# Fitting an antibody to a charged, partly helical site

How does one binder satisfy acidic loops, a basic stretch of helix and the nonpolar side chains between them? Burying nonpolar surface is favorable, but taking water away from a charge is costly unless a partner replaces it. That is the problem posed by our target, a DUF3562 domain-containing protein from Microbacteriaceae.

The target sequence: MATDVDYDQIIRDSTEQLRTKYPDRPEAELRAVVEEELATLRDATVQDYLSVLTVRAAKKRIKVERRAD

The starting antibody Fv: VH: EVQLLESGGGLVQPGGSLRLSCAASGFTFSSYLMSWVRQAPGKGLEWVSSIIDDDDITYYADSVKGRFTISRDNSKNTLYLQMNSLRAEDTAVYYCARDMNPLYLDEVDEDVWGQGTTVTVSS VL: QAVLTQPASLSASPGASASLTCTLRSGISVRYYSIYWYQQKPGSPPQYLLRYNPNSPKQQGSGVPSRFSGSKDASANAGILLISGLQSEDEADYYCMINHHFSRVFGGGTKLTVL

A model of the two together, with the target as the first chain:
């Protein structure tokens, strides 16, 4: 039985955090990364950390992309 | 045995700076979100700042944003708080706290707090 | 308006139960938050007691007796710490906390007196 989770709020909060960090990237691009990373984390049994883990995963992915540029 | 030991507190004039340190032992330091929490004399607990990893994923309370910088050195198992432009209202006991273990999503470790280090900002 | 509100004090007798409340501000629903609880005795740092969210793994701190338990009251928009079988050593300050918008937000604390 899943804990009540406001996934839309997590996506909004995580995307806004990334917009502050990467103002040179389109919001739609940042949201897509957030949605993809959150999708891989949704099976976690402890839901408190989803926002934190999503931002961390998204940032690491973006950091790798910047190095390749 | 998990231990956190803060140091670097002291008496400083308004506008001054201090750097707090927190030496960690007994756990895999690099796997944990770390936080600073303060408590002014006779007052409640106030979160100050958190750092997720050795990268630049950091968060600050509005009251300290722009003046305080949290950082960590995972090779030394040490958490830092650089405090600049100190004000009288920054006077508090500052606690180092181990928050969560992001590598273990099915298990949340308990918070562990240090004994605190006292910062007094006074003329 | 404070994000978390706790009564300043509460008294209860040894052997009785105490119910400590942590009320979230209007517009912030307790439904979506784990409620963390901490105990602080004079001259000591706070100690983690437990985390409560229904259907999550129980998160009792090391050495915290089972007579400490958490719950939520949705109609009151509050988290609750229940301490049953009160002992004199339970006299302390108790803080609640939530993770809100990447911030750790604490309540003002409740001083529990065991009479």

All structures and binding effects here are computed, not measured, and may be mistaken. Numbering runs sequentially along each chain. Binder residues carry VH or VL, and unprefixed residues belong to the target. Each design is built on the running best and compared with it.

## VH p.Ile57Ser and VH p.Met100Gln

Would you estimate that VH p.Ile57Ser with VH p.Met100Gln improves, impairs or maintains binding? It likely improves it, by prediction, and both substitutions enter the running best.

In CDR-H2, VH Ile57 lies against Arg56 and Lys59, whereas serine only grazes Arg56. In CDR-H3, glutamine keeps methionine's contact with Tyr49 but leaves Val52. Meanwhile, VH Leu33 reaches Tyr49, VH Pro102 reaches Leu53, and VH Asp56 gains a backbone hydrogen bond with Lys59. The loops may settle better, though neither substitution can take sole credit.

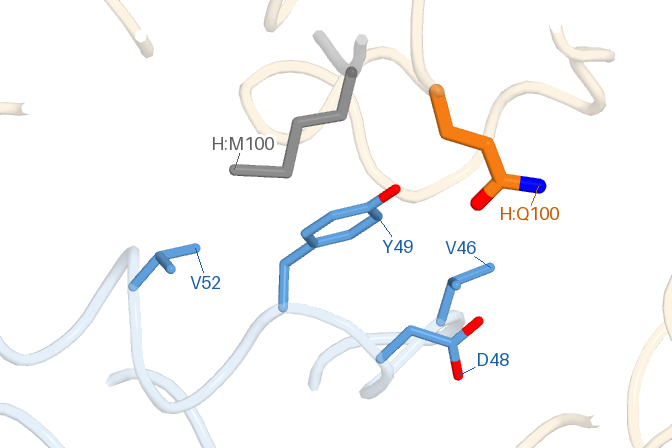
VH p.Met100Gln, old side chain gray and new orange, with target Val46, Asp48, Tyr49 and Val52 in blue. Dashes in these pictures mark polar contacts in a single prediction; the discussion ignores those that don't recur across predictions.

## VL p.His101Thr and VL p.Phe102Gln

Do VL p.His101Thr and VL p.Phe102Gln strengthen the binder's hold? No, predicted binding gets much weaker.

In CDR-L3, VL His101 hydrogen-bonds to Asp13, while VL Phe102 nestles among Asp13, Gln17, Ser51, Val52 and Val55. The variant cannot be placed reliably, so its contacts are unknown. Smaller polar side chains probably cannot fill the space these rings occupy.

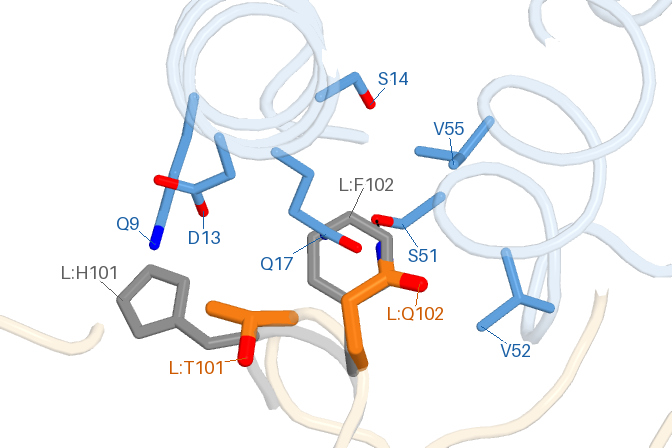
VL p.His101Thr and VL p.Phe102Gln with target Gln9, Asp13, Gln17 and Val52.

## VH p.Pro102Ile

Is the VH p.Pro102Ile variant predicted to be the better binder? Yes, it is predicted better and becomes the running best.

This CDR-H3 proline touches Tyr49 and Leu53, and isoleucine keeps only Leu53. Nearby, however, VH Leu105 gains contact with Val46 and a backbone-to-backbone hydrogen bond with Thr45. Removing proline's constraint plausibly lets the loop align with the target's.

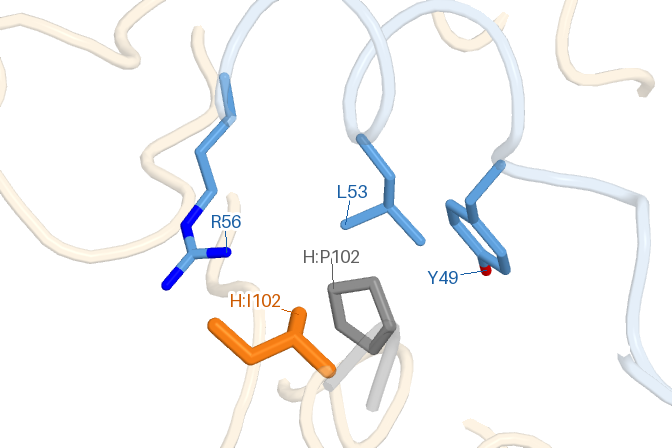
VH p.Pro102Ile with target Tyr49, Leu53 and Arg56.

## VH p.Asp54Gly, VL p.Tyr32Phe, VL p.Ser56Glu and VL p.Phe102Val

Frankly, are these four substitutions bad news for binding? Yes, predicted binding suffers badly.

Beforehand, VH Asp54 forms a salt bridge with Lys60, VL Tyr32 covers Asp4 through Asp6, VL Ser56 brushes Thr3, and VL Phe102 spans its helical patch. No dependable arrangement emerges afterward. Lost charge pairing, reduced packing or a glutamate near the acidic N-terminal segment could each contribute.

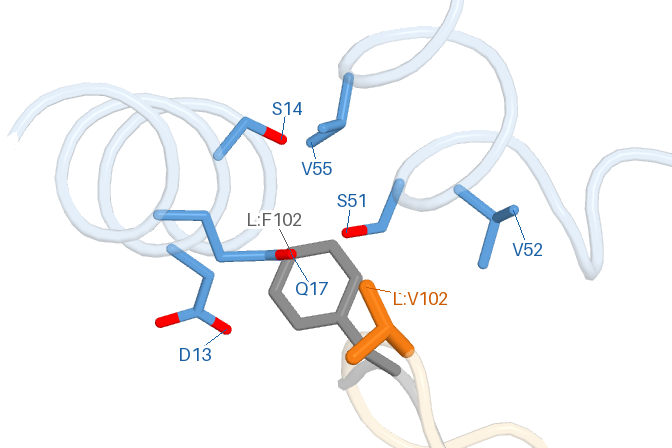
VL p.Phe102Val with target Asp13, Gln17, Val52 and Val55.

## VH p.Ile52Leu, VH p.Leu105Lys, VL p.Tyr32Ile and VL p.Asn55Asp

Should this combination improve, impair or maintain binding? It is expected to impair it.

VH Leu52 retains isoleucine's contacts with Val52 and Arg56. VH Lys105 reaches Leu41 but gives up packing against Val46 and Leu53, along with the Thr45 backbone bond. VL Ile32 keeps only Asp4, and VL Asp55 releases Met1. Placing a charge among nonpolar residues is one plausible cost.

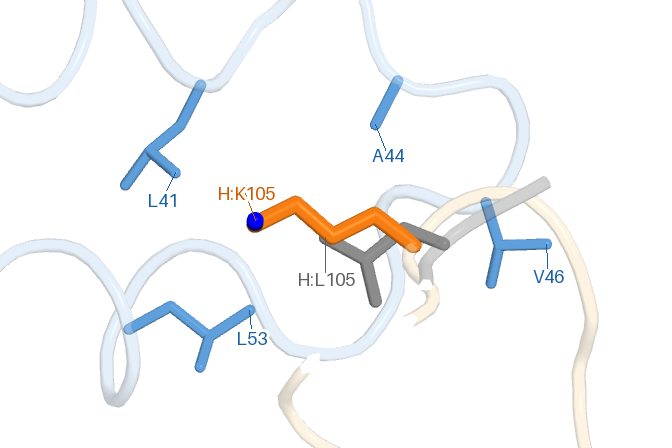
VH p.Leu105Lys with target Leu41, Ala44, Val46 and Leu53.

## VH p.Asp53Gly, VH p.Ser57Ile, VH p.Tyr104Asn and VL p.Asn55Asp

Does this set tighten the grip on the target? No, modelled binding weakens greatly.

Glycine removes the salt bridges from VH Asp53 to Arg56 and Lys60. VH Ile57 again meets Arg56 and Lys59, VL Asp55 scarcely reaches Met1, and VH position 104 has no lasting contact either way. VH Leu105 also loses its Thr45 bond. The missing carboxylate is a reasonable suspect, although it is not isolated here.

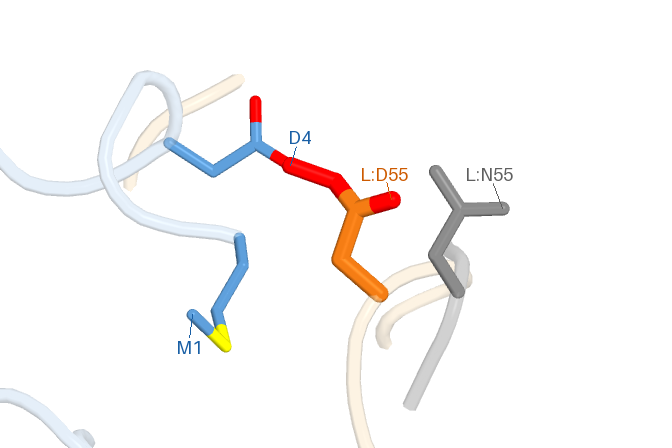
VL p.Asn55Asp with target Met1 and Asp4.

## VH p.Ser57Thr

Does VH p.Ser57Thr make a better predicted binder? No, it is predicted worse.

Threonine's extra methyl group turns a glancing contact with Arg56 into real packing, so more contact need not help. Like the isoleucine results, this suggests that a branched side chain fits less well here than serine.

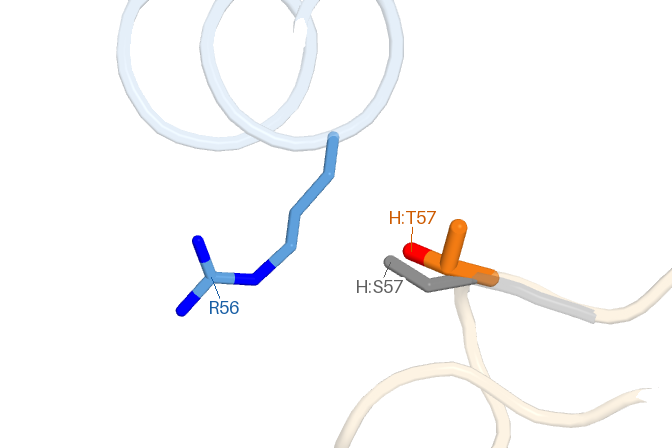
VH p.Ser57Thr with target Arg56.

## VH p.Asp56Gln and VH p.Val108Ile

Do VH p.Asp56Gln and VH p.Val108Ile spell trouble? Yes, computed binding suffers severely.

In the running best, VH Asp56 pairs with Lys21 and Lys63, and VH Val108 rests on Val46. The variant's placement is too uncertain to read. Neutralizing an acid between lysines could be costly, as could extra bulk beside Val46.

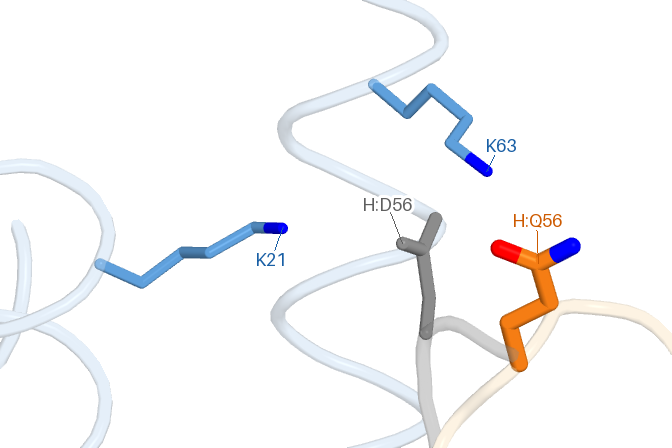
VH p.Asp56Gln, overlaid on the earlier design's pose, with target Lys21 and Lys63.

## VH p.Leu105Tyr and VL p.Tyr32Ile

What is your estimate for VH p.Leu105Tyr with VL p.Tyr32Ile: improved, impaired or maintained binding? Likely impaired, and by a large predicted margin.

VH Tyr105 keeps Ala44 and Leu53 and adds Leu41, but loses Val46 packing and the backbone bonds to Thr45 and Val46. VL Ile32 again abandons Val5 and Asp6. The bulky ring may push CDR-H3 out of register, though either substitution could contribute.

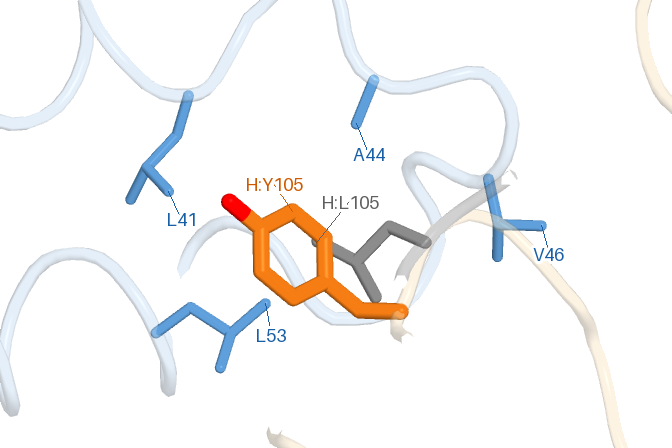
VH p.Leu105Tyr with target Leu41, Ala44, Val46 and Leu53.

## VH p.Ile52Val and VL p.Tyr32Met

Do VH p.Ile52Val and VL p.Tyr32Met strengthen the hold? No, predicted binding stays roughly where it is, and the running best stands.

VH Val52 still meets target Val52 and Arg56, while VL Met32 keeps only Asp4. VL Asn53 gains a hydrogen bond to Thr3, and VH Asp56 loses Lys21. Unless effects cancel, covering Val5 and Asp6 seems dispensable, which points toward VH position 105 as the previous design's problem.

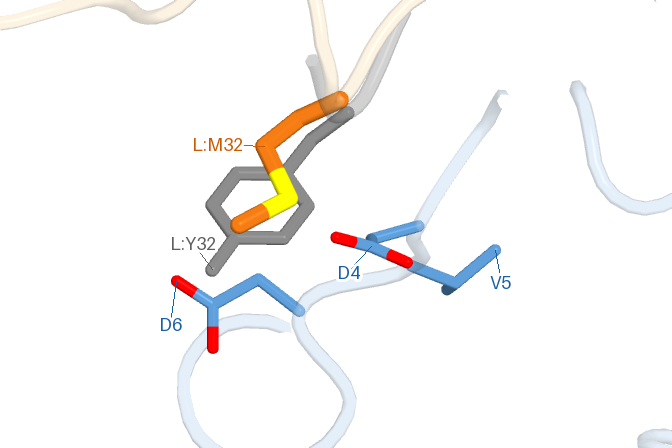
VL p.Tyr32Met with target Asp4, Val5 and Asp6.

## VH p.Ile52Val, VH p.Asp99Asn, VH p.Glu110Asp and VL p.His100Tyr

Is this variant predicted to bind better? Yes, it is, and all four substitutions join the running best.

VH Val52 now touches only target Val52, and VH Asn99 skims Tyr49 just as aspartate does. VH position 110 and VL position 100 make no persistent target contact before or after, and VH Asp56 loses Lys21. The contacts do not explain the gain.

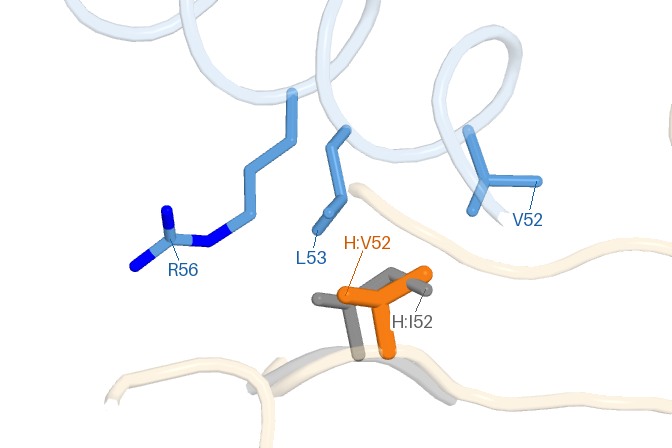
VH p.Ile52Val with target Val52, Leu53 and Arg56.

## VH p.Tyr59Thr and VH p.Ile102Leu

Honestly, are VH p.Tyr59Thr and VH p.Ile102Leu bad news? Yes, predicted binding falls steeply.

Threonine loses the tyrosine's contact with Val52. VH Ile102, by now seated against Leu53 and Arg56, gives way to a leucine that merely brushes Leu53. VH Asp56 regains Lys21, but VH Asp54 loses Lys60. Both reach and branching may matter against this helix.

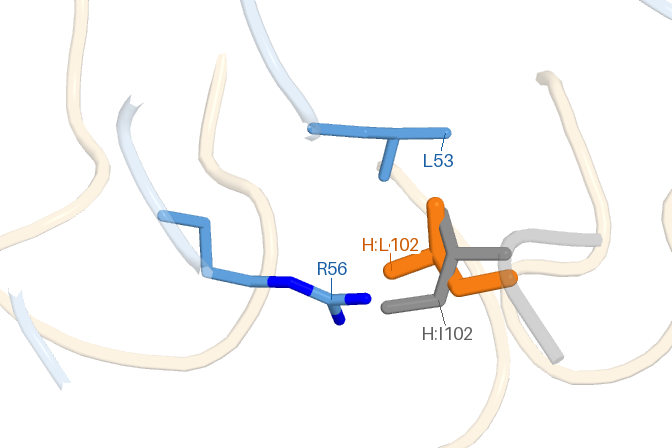
VH p.Ile102Leu with target Leu53 and Arg56.

## VL p.His101Tyr

Would you expect VL p.His101Tyr to improve, impair or maintain binding? The prediction is that it impairs binding.

Histidine contacts Gln9 and hydrogen-bonds to Asp13. Tyrosine keeps Gln9 and finds Ser51, but leaves Asp13. The position apparently needs a donor at a suitable distance from that carboxylate, beyond simply a ring.

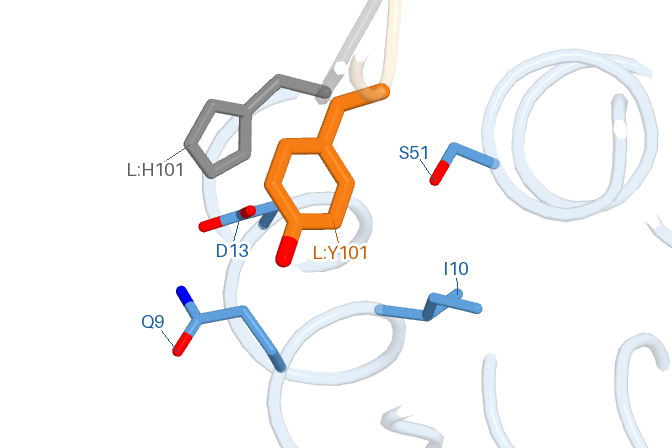
VL p.His101Tyr with target Gln9, Ile10, Asp13 and Ser51.

## VL p.Asn55Arg

Does VL p.Asn55Arg give a firmer hold? No, computed binding is about the same, so asparagine stays.

This CDR-L2 asparagine hydrogen-bonds to the Met1 backbone. Arginine instead forms a salt bridge with Asp4, while VL Arg31 loses its own bridge to that residue. Although VH Asp56 also regains Lys21, the change looks mostly like an exchange of partners.

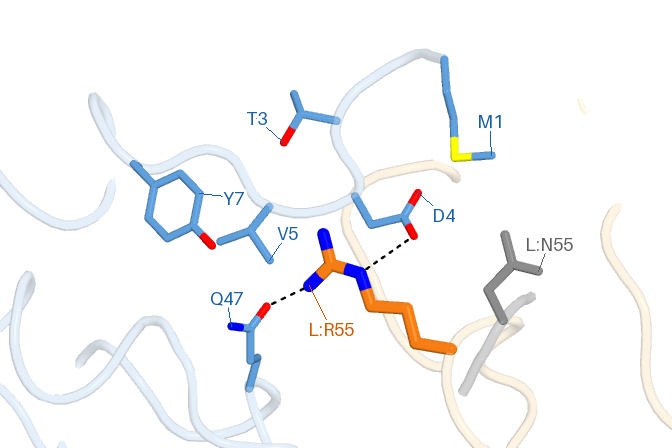
VL p.Asn55Arg with target Met1, Thr3 and Asp4.

## VH p.Asp53Gln, VL p.Asn55Ser, VL p.His101Asn and VL p.Phe102Val

Do these substitutions yield the better predicted binder? No, it is predicted far worse.

VH Gln53 loses Arg56 and Lys60, VL Ser55 loses Met1, and VL Asn101 trades Gln9 and Asp13 for Ile10. VL Val102 retains just Ser51 and Val52. The binder shifts and finds new polar contacts with Lys59 and Gln17, which seemingly cannot replace the disturbed anchors.

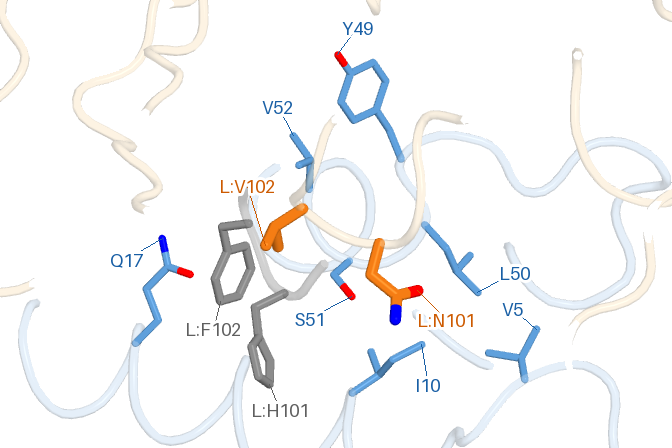
VL p.Phe102Val and VL p.His101Asn with target Ile10, Gln17, Ser51 and Val52.

## VH p.Val52Phe

Is VH p.Val52Phe bad news for binding? Yes, modelled binding suffers greatly.

Valine touches target Val52 alone, while phenylalanine also reaches Leu53 and Arg56. Yet the neighboring salt bridge from VH Asp54 to Lys60 disappears. The ring probably overfills this space and disturbs the acidic loop.

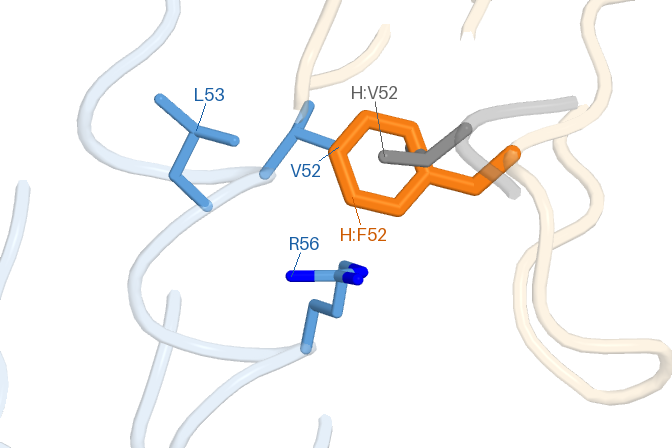
VH p.Val52Phe with target Val52, Leu53 and Arg56.

## VH p.Asp53Gln, VH p.Gln100Trp, VH p.Asp106Gln and VL p.Asn55Phe

Is binding likelier to improve, decline or hold with this group? It is predicted to decline sharply.

VH Gln53 only grazes Arg56 and Lys60, without aspartate's salt bridges. VH Trp100 keeps Tyr49, VH Gln106 remains peripheral, and VL Phe55 swaps Met1 for Asp4. Elsewhere, VH Asp54 loses Lys60 and VH Leu105 loses Val46 packing. Every design removing VH Asp53 fares much worse, suggesting that its charge matters, although it never changes alone.

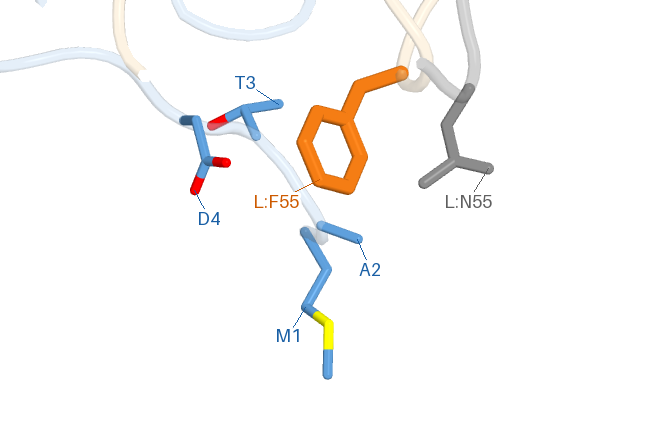
VL p.Asn55Phe with target Met1, Ala2, Thr3 and Asp4.

## What this target wants from a binder

The overall best design carries VH p.Ile52Val, VH p.Ile57Ser, VH p.Asp99Asn, VH p.Met100Gln, VH p.Pro102Ile, VH p.Glu110Asp and VL p.His100Tyr. It is predicted to bind far better than the start, with a confidently modelled interface.

Its sequence: VH: EVQLLESGGGLVQPGGSLRLSCAASGFTFSSYLMSWVRQAPGKGLEWVSSIVDDDDSTYYADSVKGRFTISRDNSKNTLYLQMNSLRAEDTAVYYCARNQNILYLDEVDDDVWGQGTTVTVSS VL: QAVLTQPASLSASPGASASLTCTLRSGISVRYYSIYWYQQKPGSPPQYLLRYNPNSPKQQGSGVPSRFSGSKDASANAGILLISGLQSEDEADYYCMINYHFSRVFGGGTKLTVL

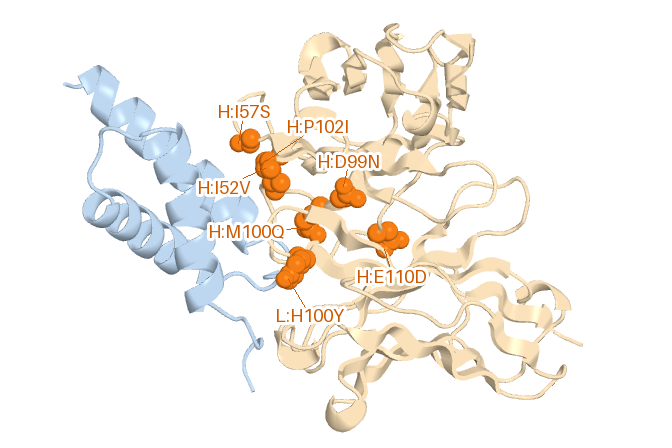
The whole final complex, target pale blue and binder pale orange, with side chains that differ from the start as orange spheres.

The predictions favor complementary charges: VH Asp53, VH Asp54 and VH Asp56 facing Arg56, Lys60 and Lys63, with VL Arg31 and VL Arg51 meeting Asp4 and Asp48. VL Ser34 and VL Tyr36 add hydrogen bonds to Asp48, although these two and the arginines go untested.

They also favor closely fitted packing. VH Ile102 lies against Leu53, VH Tyr59 against Val52, and VH Leu105 pairs its backbone with Thr45 and Val46. VL Phe102 supplies a broad aromatic face, beside the hydrogen bond from VL His101 to Asp13.

Single substitutions give the clearest advice: the predictions prefer isoleucine to proline at VH 102, serine to threonine at VH 57, valine to phenylalanine at VH 52, and histidine to tyrosine at VL 101. Less directly, they argue against neutralizing the CDR-H2 acids, shrinking VL Phe102, or putting a charge or ring at VH 105.